User: The target is a DUF2591 domain-containing protein from Pseudomonadota, possibly just one domain of it.

Target sequence: MTDRELLERAARAAGIDAEFHPDEAYESEGMWLKGARSPDNSAYWNPLHDDGDALRLAVALRMNLVLVTFGASARCEDAPSKWADENLSATDDPYAATRRAIVRAAAAMCPTEGGEG

Starting minibinder: SEEEAKAQEKLARQLYDAAKELTVLIKEALKKSGAKSDVVLRNLKIAGEAIHHMMTSLIEKFEAEGERAPLSKKSQRNVREARGALGEALAQ

Here is the predicted structure of the unmutated complex.
Amino acid sequence: MTDRELLERAARAAGIDAEFHPDEAYESEGMWLKGARSPDNSAYWNPLHDDGDALRLAVALRMNLVLVTFGASARCEDAPSKWADENLSATDDPYAATRRAIVRAAAAMCPTEGGEG
Amino acid sequence: SEEEAKAQEKLARQLYDAAKELTVLIKEALKKSGAKSDVVLRNLKIAGEAIHHMMTSLIEKFEAEGERAPLSKKSQRNVREARGALGEALAQ
Repeated sequence: MTDRELLERAARAAGIDAEFHPDEAYESEGMWLKGARSPDNSAYWNPLHDDGDALRLAVALRMNLVLVTFGASARCEDAPSKWADENLSATDDPYAATRRAIVRAAAAMCPTEGGEG
Repeated sequence: SEEEAKAQEKLARQLYDAAKELTVLIKEALKKSGAKSDVVLRNLKIAGEAIHHMMTSLIEKFEAEGERAPLSKKSQRNVREARGALGEALAQ
């Protein structure tokens, strides 16, 4: 599953009205929030790269988080059988692993009913 | 490679140790069943379920790799046994 797919599913699971923007000029990727935007805030949402976005996502979905020296595991309280795990090697970034576990757990909440209908 | 094997042996050891500790703690909490210990048992089970799932993922990986798995057969057996014991404790 690509990062775009993860972000799209995670936003949908959290009820965040957003659209993926592959803006090559900014060398950044993420979800642009639709609707009422704050004039002082970025409408940019990316819990894979932003700690605050990831934490707010975990809180919004009432996640259980298990963080150990060798990995991170996350699940949404409403889907207790759907753990998302990220293992750590010595060179891995534990913050990025935690963010990714959170996003993958959120994405797992997204229904996969009958293809692209 | 030798580095990949060392990394997998380290992960397997860490999961094994965590599973053994959680199994003991869960069994001790079950013996003390009562209103005071319900919160402790619930939290231990959440942690145990996460470790159990990480071990399940590791087992699926080395079973798919078969004879080419970098993880030693001794470590594979130990992970399977510890995951099984943890699963039994979680089911109670």

Advisor: All structures and binding changes discussed here come from computer prediction, not from lab measurement.

User: What does p.Met54Arg, in the binder's second helix, do?

Advisor: Predicted binding is improved. Met54 rests against the target's Phe70, Gly71 and Asp85. Arginine keeps the Asp85 contact and hydrogen-bonds to Ser73, Asn87 and the backbone of Ala72 and Glu86. Binder Ile46 also gains contact with target Trp83. These strands probably suit a long side chain tipped with hydrogen-bond donors, which methionine lacks. This design becomes the parent, the base for further edits.

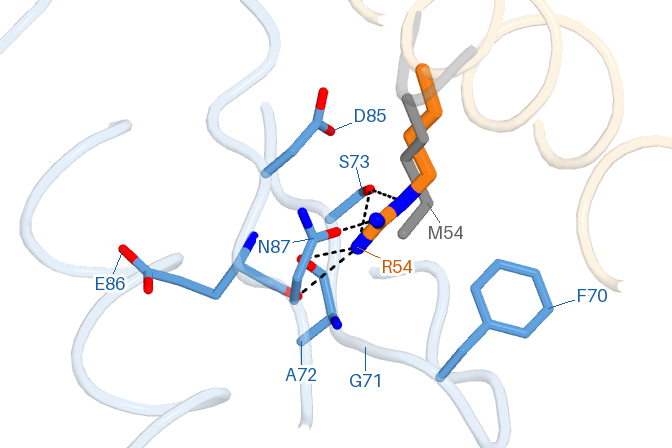
p.Met54Arg, with the old side chain gray, the new one orange, and target residues including Ala72, Ser73, Glu86 and Asn87 blue. Only one of the repeated predictions is pictured each time, with dashes for its possible hydrogen bonds; a bond that most other predictions lack is treated as absent in the text.

User: And p.Glu2Asp, at the start of the first helix?

Advisor: Computed binding is essentially unchanged. The edit shortens an acidic side chain that has no lasting contact with the target in either form. The parent stays.

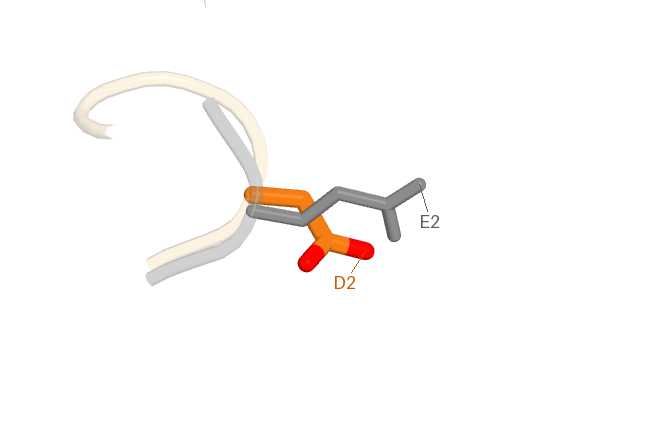
p.Glu2Asp, with no target residue near enough to draw.

User: What about p.Leu11Met/p.Glu49Leu/p.Ile51Thr?

Advisor: The modelled interface deteriorates sharply, and the edits are dropped. In the parent, Leu11 grazes target Phe70 and Asn87, Glu49 forms a salt bridge with Arg75 and lies against Trp83, and Ile51 meets Phe70. Leucine cannot pair with arginine, and threonine offers an aromatic ring less nonpolar surface. Either could matter, but the variant has no reliable placement to inspect.

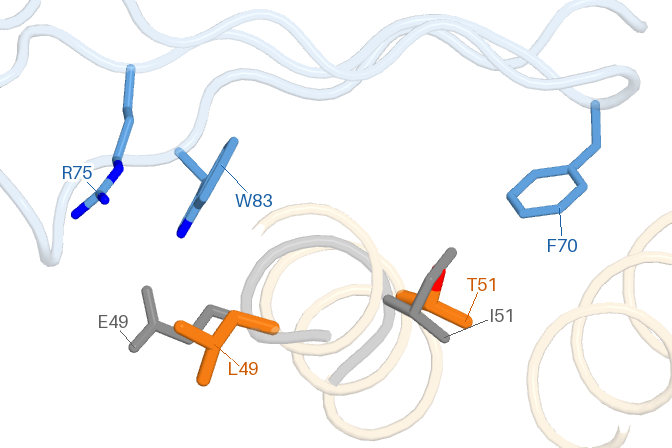
p.Glu49Leu/p.Ile51Thr beside target Phe70, Arg75 and Trp83.

User: How does p.Gln14Ile fare in the first helix?

Advisor: It is a poorer predicted binder, so Gln14 stays. Both side chains lie against Phe70 in a target loop, so the contacts don't explain the loss. Perhaps a flexible, unbranched side chain fits beside the ring more easily.

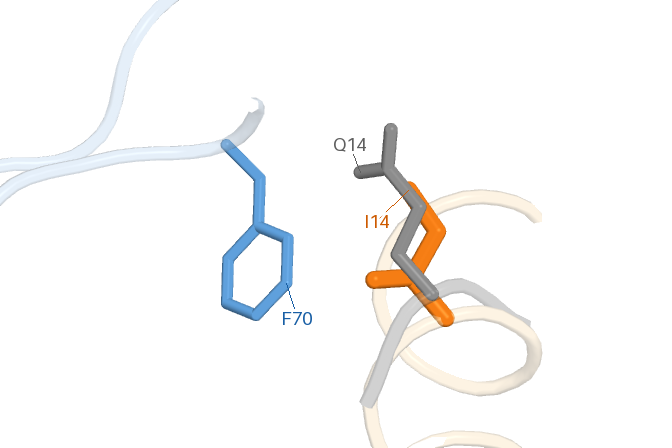
p.Gln14Ile beside target Phe70.

User: What happens with p.Leu11Ser/p.Ala18Val/p.Glu49Asp?

Advisor: It ranks about level with the parent, which is retained. Ser11 gives up leucine's light touch on target Phe70 and Asn87, while Val18 meets Phe70 more fully than alanine does. Asp49, though shorter, keeps both the Arg75 salt bridge and the Trp83 contact. A small loss and gain may cancel out.

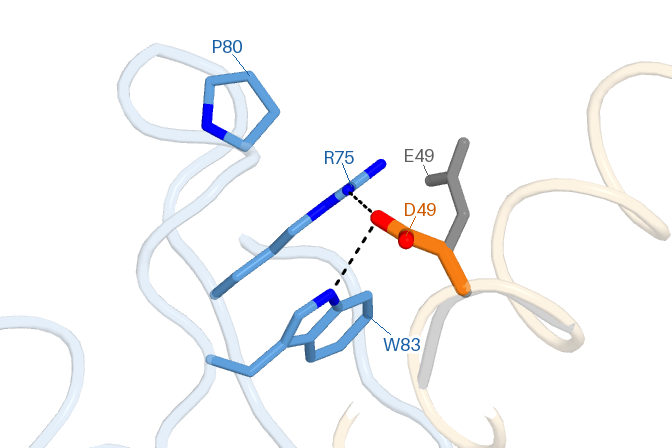
p.Glu49Asp with target Arg75, Pro80 and Trp83.

User: And p.Leu15Trp, in the first helix?

Advisor: Computed binding goes down. Leu15 sits against target Phe70, and tryptophan keeps that contact while also reaching Asn87. Touching more of the target does not help here, possibly because the bulky indole is awkward to accommodate. Leucine is kept.

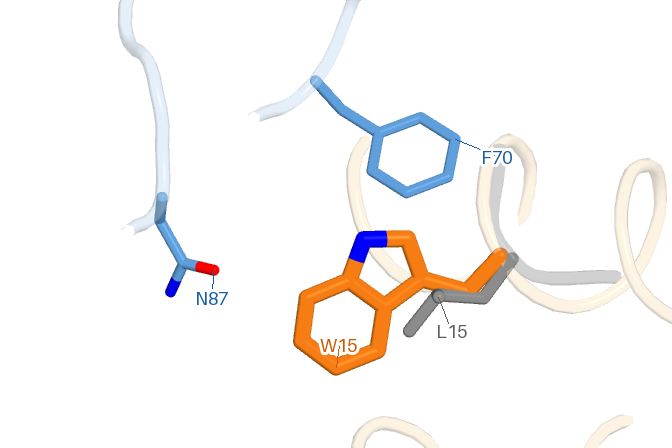
p.Leu15Trp with target Phe70 and Asn87.

User: What comes of p.Gln14Phe/p.Leu15Phe/p.Ala47Glu/p.Glu49Gln?

Advisor: It ranks far worse and is set aside. The prediction cannot settle on a bound arrangement, so explanations are tentative. New rings replace Gln14 and Leu15 beside target Phe70 and may crowd it. Glu47 brings bulk and charge where alanine just brushes the nonpolar target Val66, and Gln49 removes the charge facing Arg75.

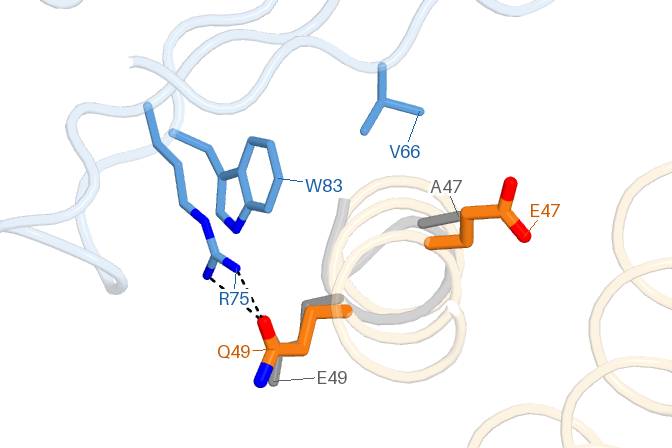
p.Ala47Glu/p.Glu49Gln near target Val66, Arg75 and Trp83.

User: Does p.Asp38Lys, in the second helix, change anything?

Advisor: Predicted binding is about the same. The charge reverses, but neither side chain steadily engages the target. The edit is not carried forward.

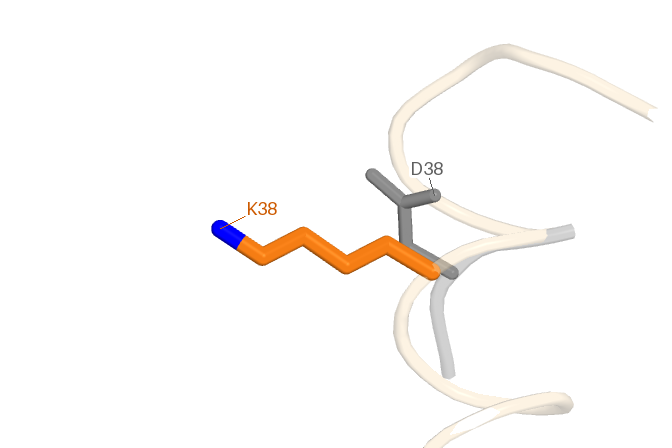
p.Asp38Lys, with no target residue in drawing range.

User: What about p.Leu15Ile/p.Ile46Val/p.Ala50Lys/p.Arg54Ser?

Advisor: Predicted binding is greatly reduced, with no trustworthy model of the complex, so the parent stands. Ile15 changes the shape facing target Phe70, and Val46 trims a side chain lying against Asn64 and Trp83. Lys50 puts a long, charged group where alanine nestles against target Val66 and Trp83, while Ser54 is probably too short for arginine's hydrogen bonds. Their individual effects cannot be separated.

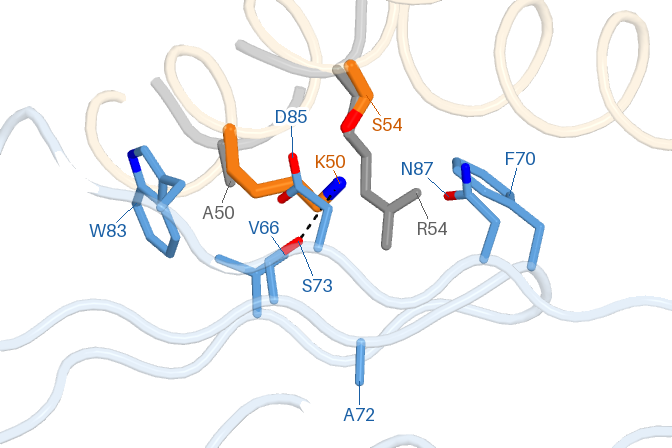
p.Ala50Lys/p.Arg54Ser among target residues including Val66, Ser73, Trp83 and Asn87.

User: And p.Glu49Gln by itself?

Advisor: The modelled interface holds steady. Glutamine replaces the salt bridge to target Arg75 with a hydrogen bond and still lies against Trp83. The negative charge therefore seems dispensable, and this edit alone does not account for the loss in the earlier design containing it. The parent keeps Glu49.

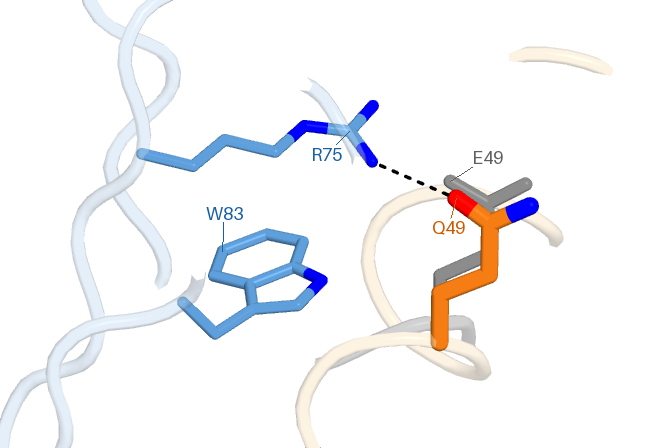
p.Glu49Gln with target Arg75 and Trp83.

User: How does p.Leu11Ile/p.Gln14Tyr/p.Ile46Thr do?

Advisor: It ranks worse and is discarded. Ile11 sits more firmly on target Phe70 than leucine, and Tyr14 adds Val68 to its Phe70 contact. Thr46 keeps target Asn64 and hydrogen-bonds to Arg75, but leaves Trp83. Binder Ile51 also loses Phe70. The lost nonpolar packing may outweigh the additions, though no edit is isolated.

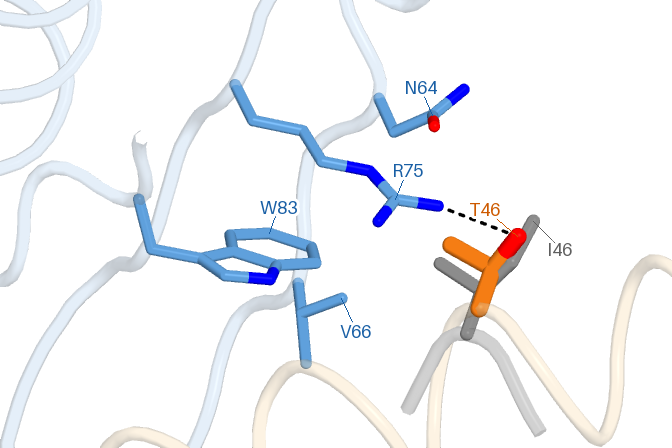
p.Ile46Thr with target Asn64, Val66, Arg75 and Trp83.

User: What does p.Lys36Ser/p.Val40Leu/p.Arg54Met/p.Gln76Arg do?

Advisor: Computed binding goes down, so the parent remains. Binder positions 36, 40 and 76 make no persistent target contact before or after. Met54 returns to target Phe70, Gly71 and Asp85, giving up arginine's hydrogen bonds, while binder His53 gains packing against Asp85. The reversion is the likeliest cause, since the opposite edit helps on its own.

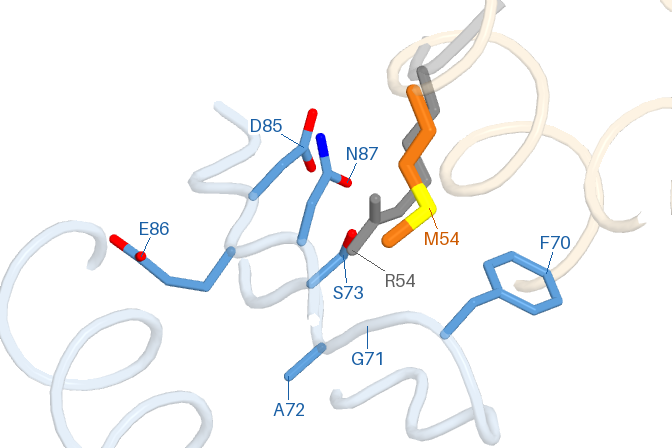
p.Arg54Met among target residues including Phe70, Gly71, Ser73, Asp85 and Asn87.

User: And p.Leu11Tyr/p.Leu30Ile/p.Asp38Lys?

Advisor: This is a better predicted binder and becomes the parent. Where Leu11 only skims target Phe70 and Asn87, tyrosine lies against both and hydrogen-bonds to Asn87. A ring with a hydroxyl plausibly suits this mixed aromatic and polar patch. Binder positions 30 and 38 remain out of contact, and Lys38 alone is neutral, but Tyr11 is never tested apart from Ile30.

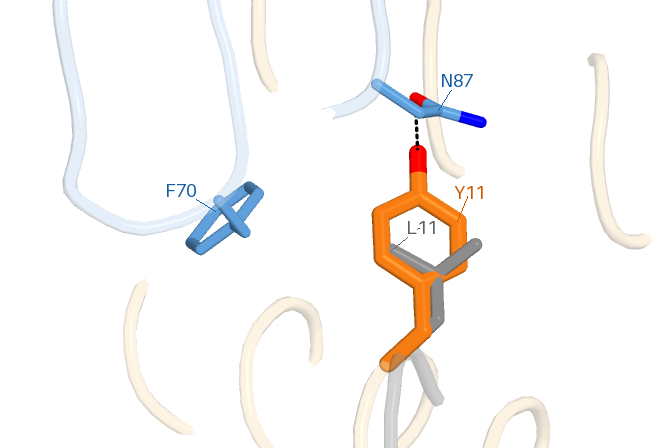
p.Leu11Tyr with target Phe70 and Asn87.

User: What happens with p.Gln14Leu/p.Arg42Tyr/p.Glu49Ile/p.His53Met?

Advisor: Predicted binding is heavily reduced, and the edits are abandoned. The parent's Arg42 and Glu49 form salt bridges with target Glu77 and Arg75, while His53 rests on Trp83 and hydrogen-bonds to Asp85. The replacements are poorly equipped for these pairings, and Leu14 also alters the contact with target Phe70. Losing so much polar complementarity may be responsible, but the variant's position is too uncertain to tell.

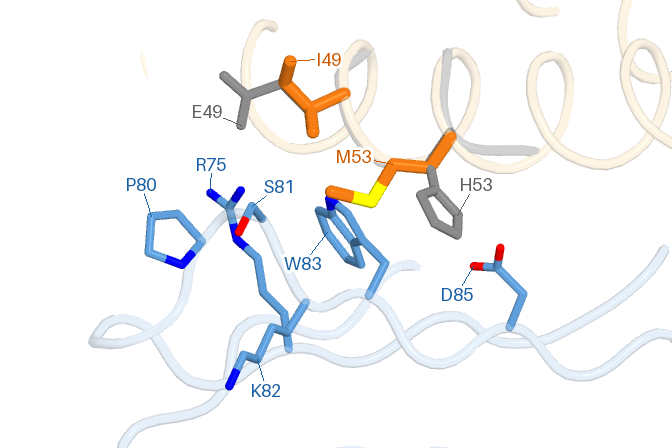
p.Glu49Ile/p.His53Met overlaid on the earlier design's pose, near target Arg75, Trp83 and Asp85.

User: What about p.Tyr11Lys/p.Arg42Leu/p.Ile46Val?

Advisor: The modelled interface deteriorates badly, so the parent is kept. Lys11 loses tyrosine's contact with target Phe70 and its hydrogen bond, only skimming Asn87 and Leu88. Leu42 gives up the salt bridge to target Glu77 and finds no new partner. Val46 still meets Asn64 and Trp83, which makes the other two edits the stronger suspects.

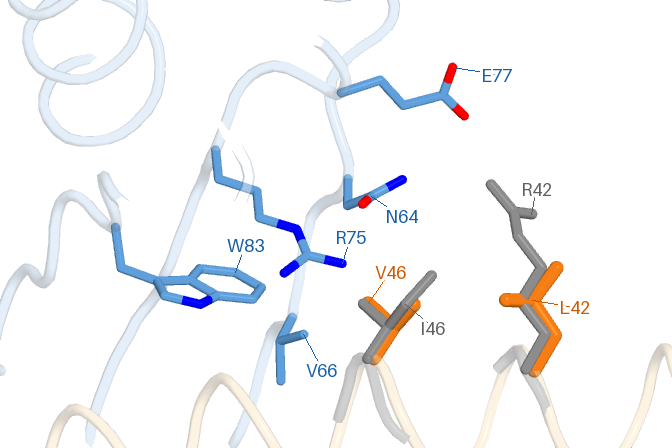
p.Arg42Leu/p.Ile46Val near target Asn64, Arg75, Glu77 and Trp83.

User: And p.Asp17Glu/p.Val40Lys/p.Leu58Ala/p.Gln76Arg?

Advisor: Computed binding goes up, and all these edits are kept. They span the binder's three helices, and none of the positions holds a steady target contact before or after. The contacts don't explain the gain, though an indirect effect through the helices is possible.

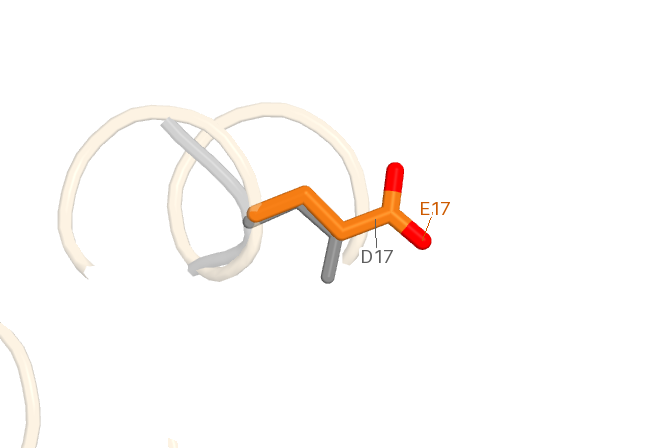
p.Asp17Glu, with no target residue close enough to show.

User: Which design is best overall?

Advisor: That last one, which ranks far better than the start and has a confidently predicted interface. It carries p.Leu11Tyr/p.Asp17Glu/p.Leu30Ile/p.Asp38Lys/p.Val40Lys/p.Met54Arg/p.Leu58Ala/p.Gln76Arg.

Final sequence: SEEEAKAQEKYARQLYEAAKELTVLIKEAIKKSGAKSKVKLRNLKIAGEAIHHRMTSAIEKFEAEGERAPLSKKSRRNVREARGALGEALAQ

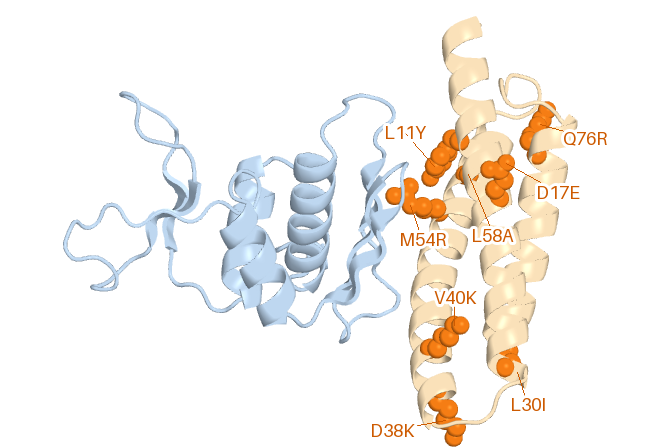
The final complex, with the target pale blue, the binder pale orange, and side chains that differ from the start as orange spheres.

User: What does this target want from a binder?

Advisor: The predictions favor nonpolar packing around the target's Phe70 and Trp83, with polar partners for the residues nearby. The clearest preference is arginine at binder position 54, donating hydrogen bonds to target Ser73, Asn87 and the neighboring backbone.

Around target Phe70, they favor binder Tyr11, Gln14, Leu15 and Ile51. Tyr11 also lies against Asn87, although that hydrogen bond is absent from the final model. Avoid isoleucine at 14 and tryptophan at 15, each of which lowers predicted binding on its own.

Around target Trp83, the best design uses nonpolar Ile46, small Ala50 and His53, which also hydrogen-bonds to Asp85. Binder position 49 faces target Arg75 and accepts glutamate, glutamine and apparently aspartate, while binder Arg42 pairs with target Glu77. Combined edits only suggest the remaining cautions: avoid large or charged side chains at 47 and 50, and avoid stripping the polar groups from 42, 49 and 53.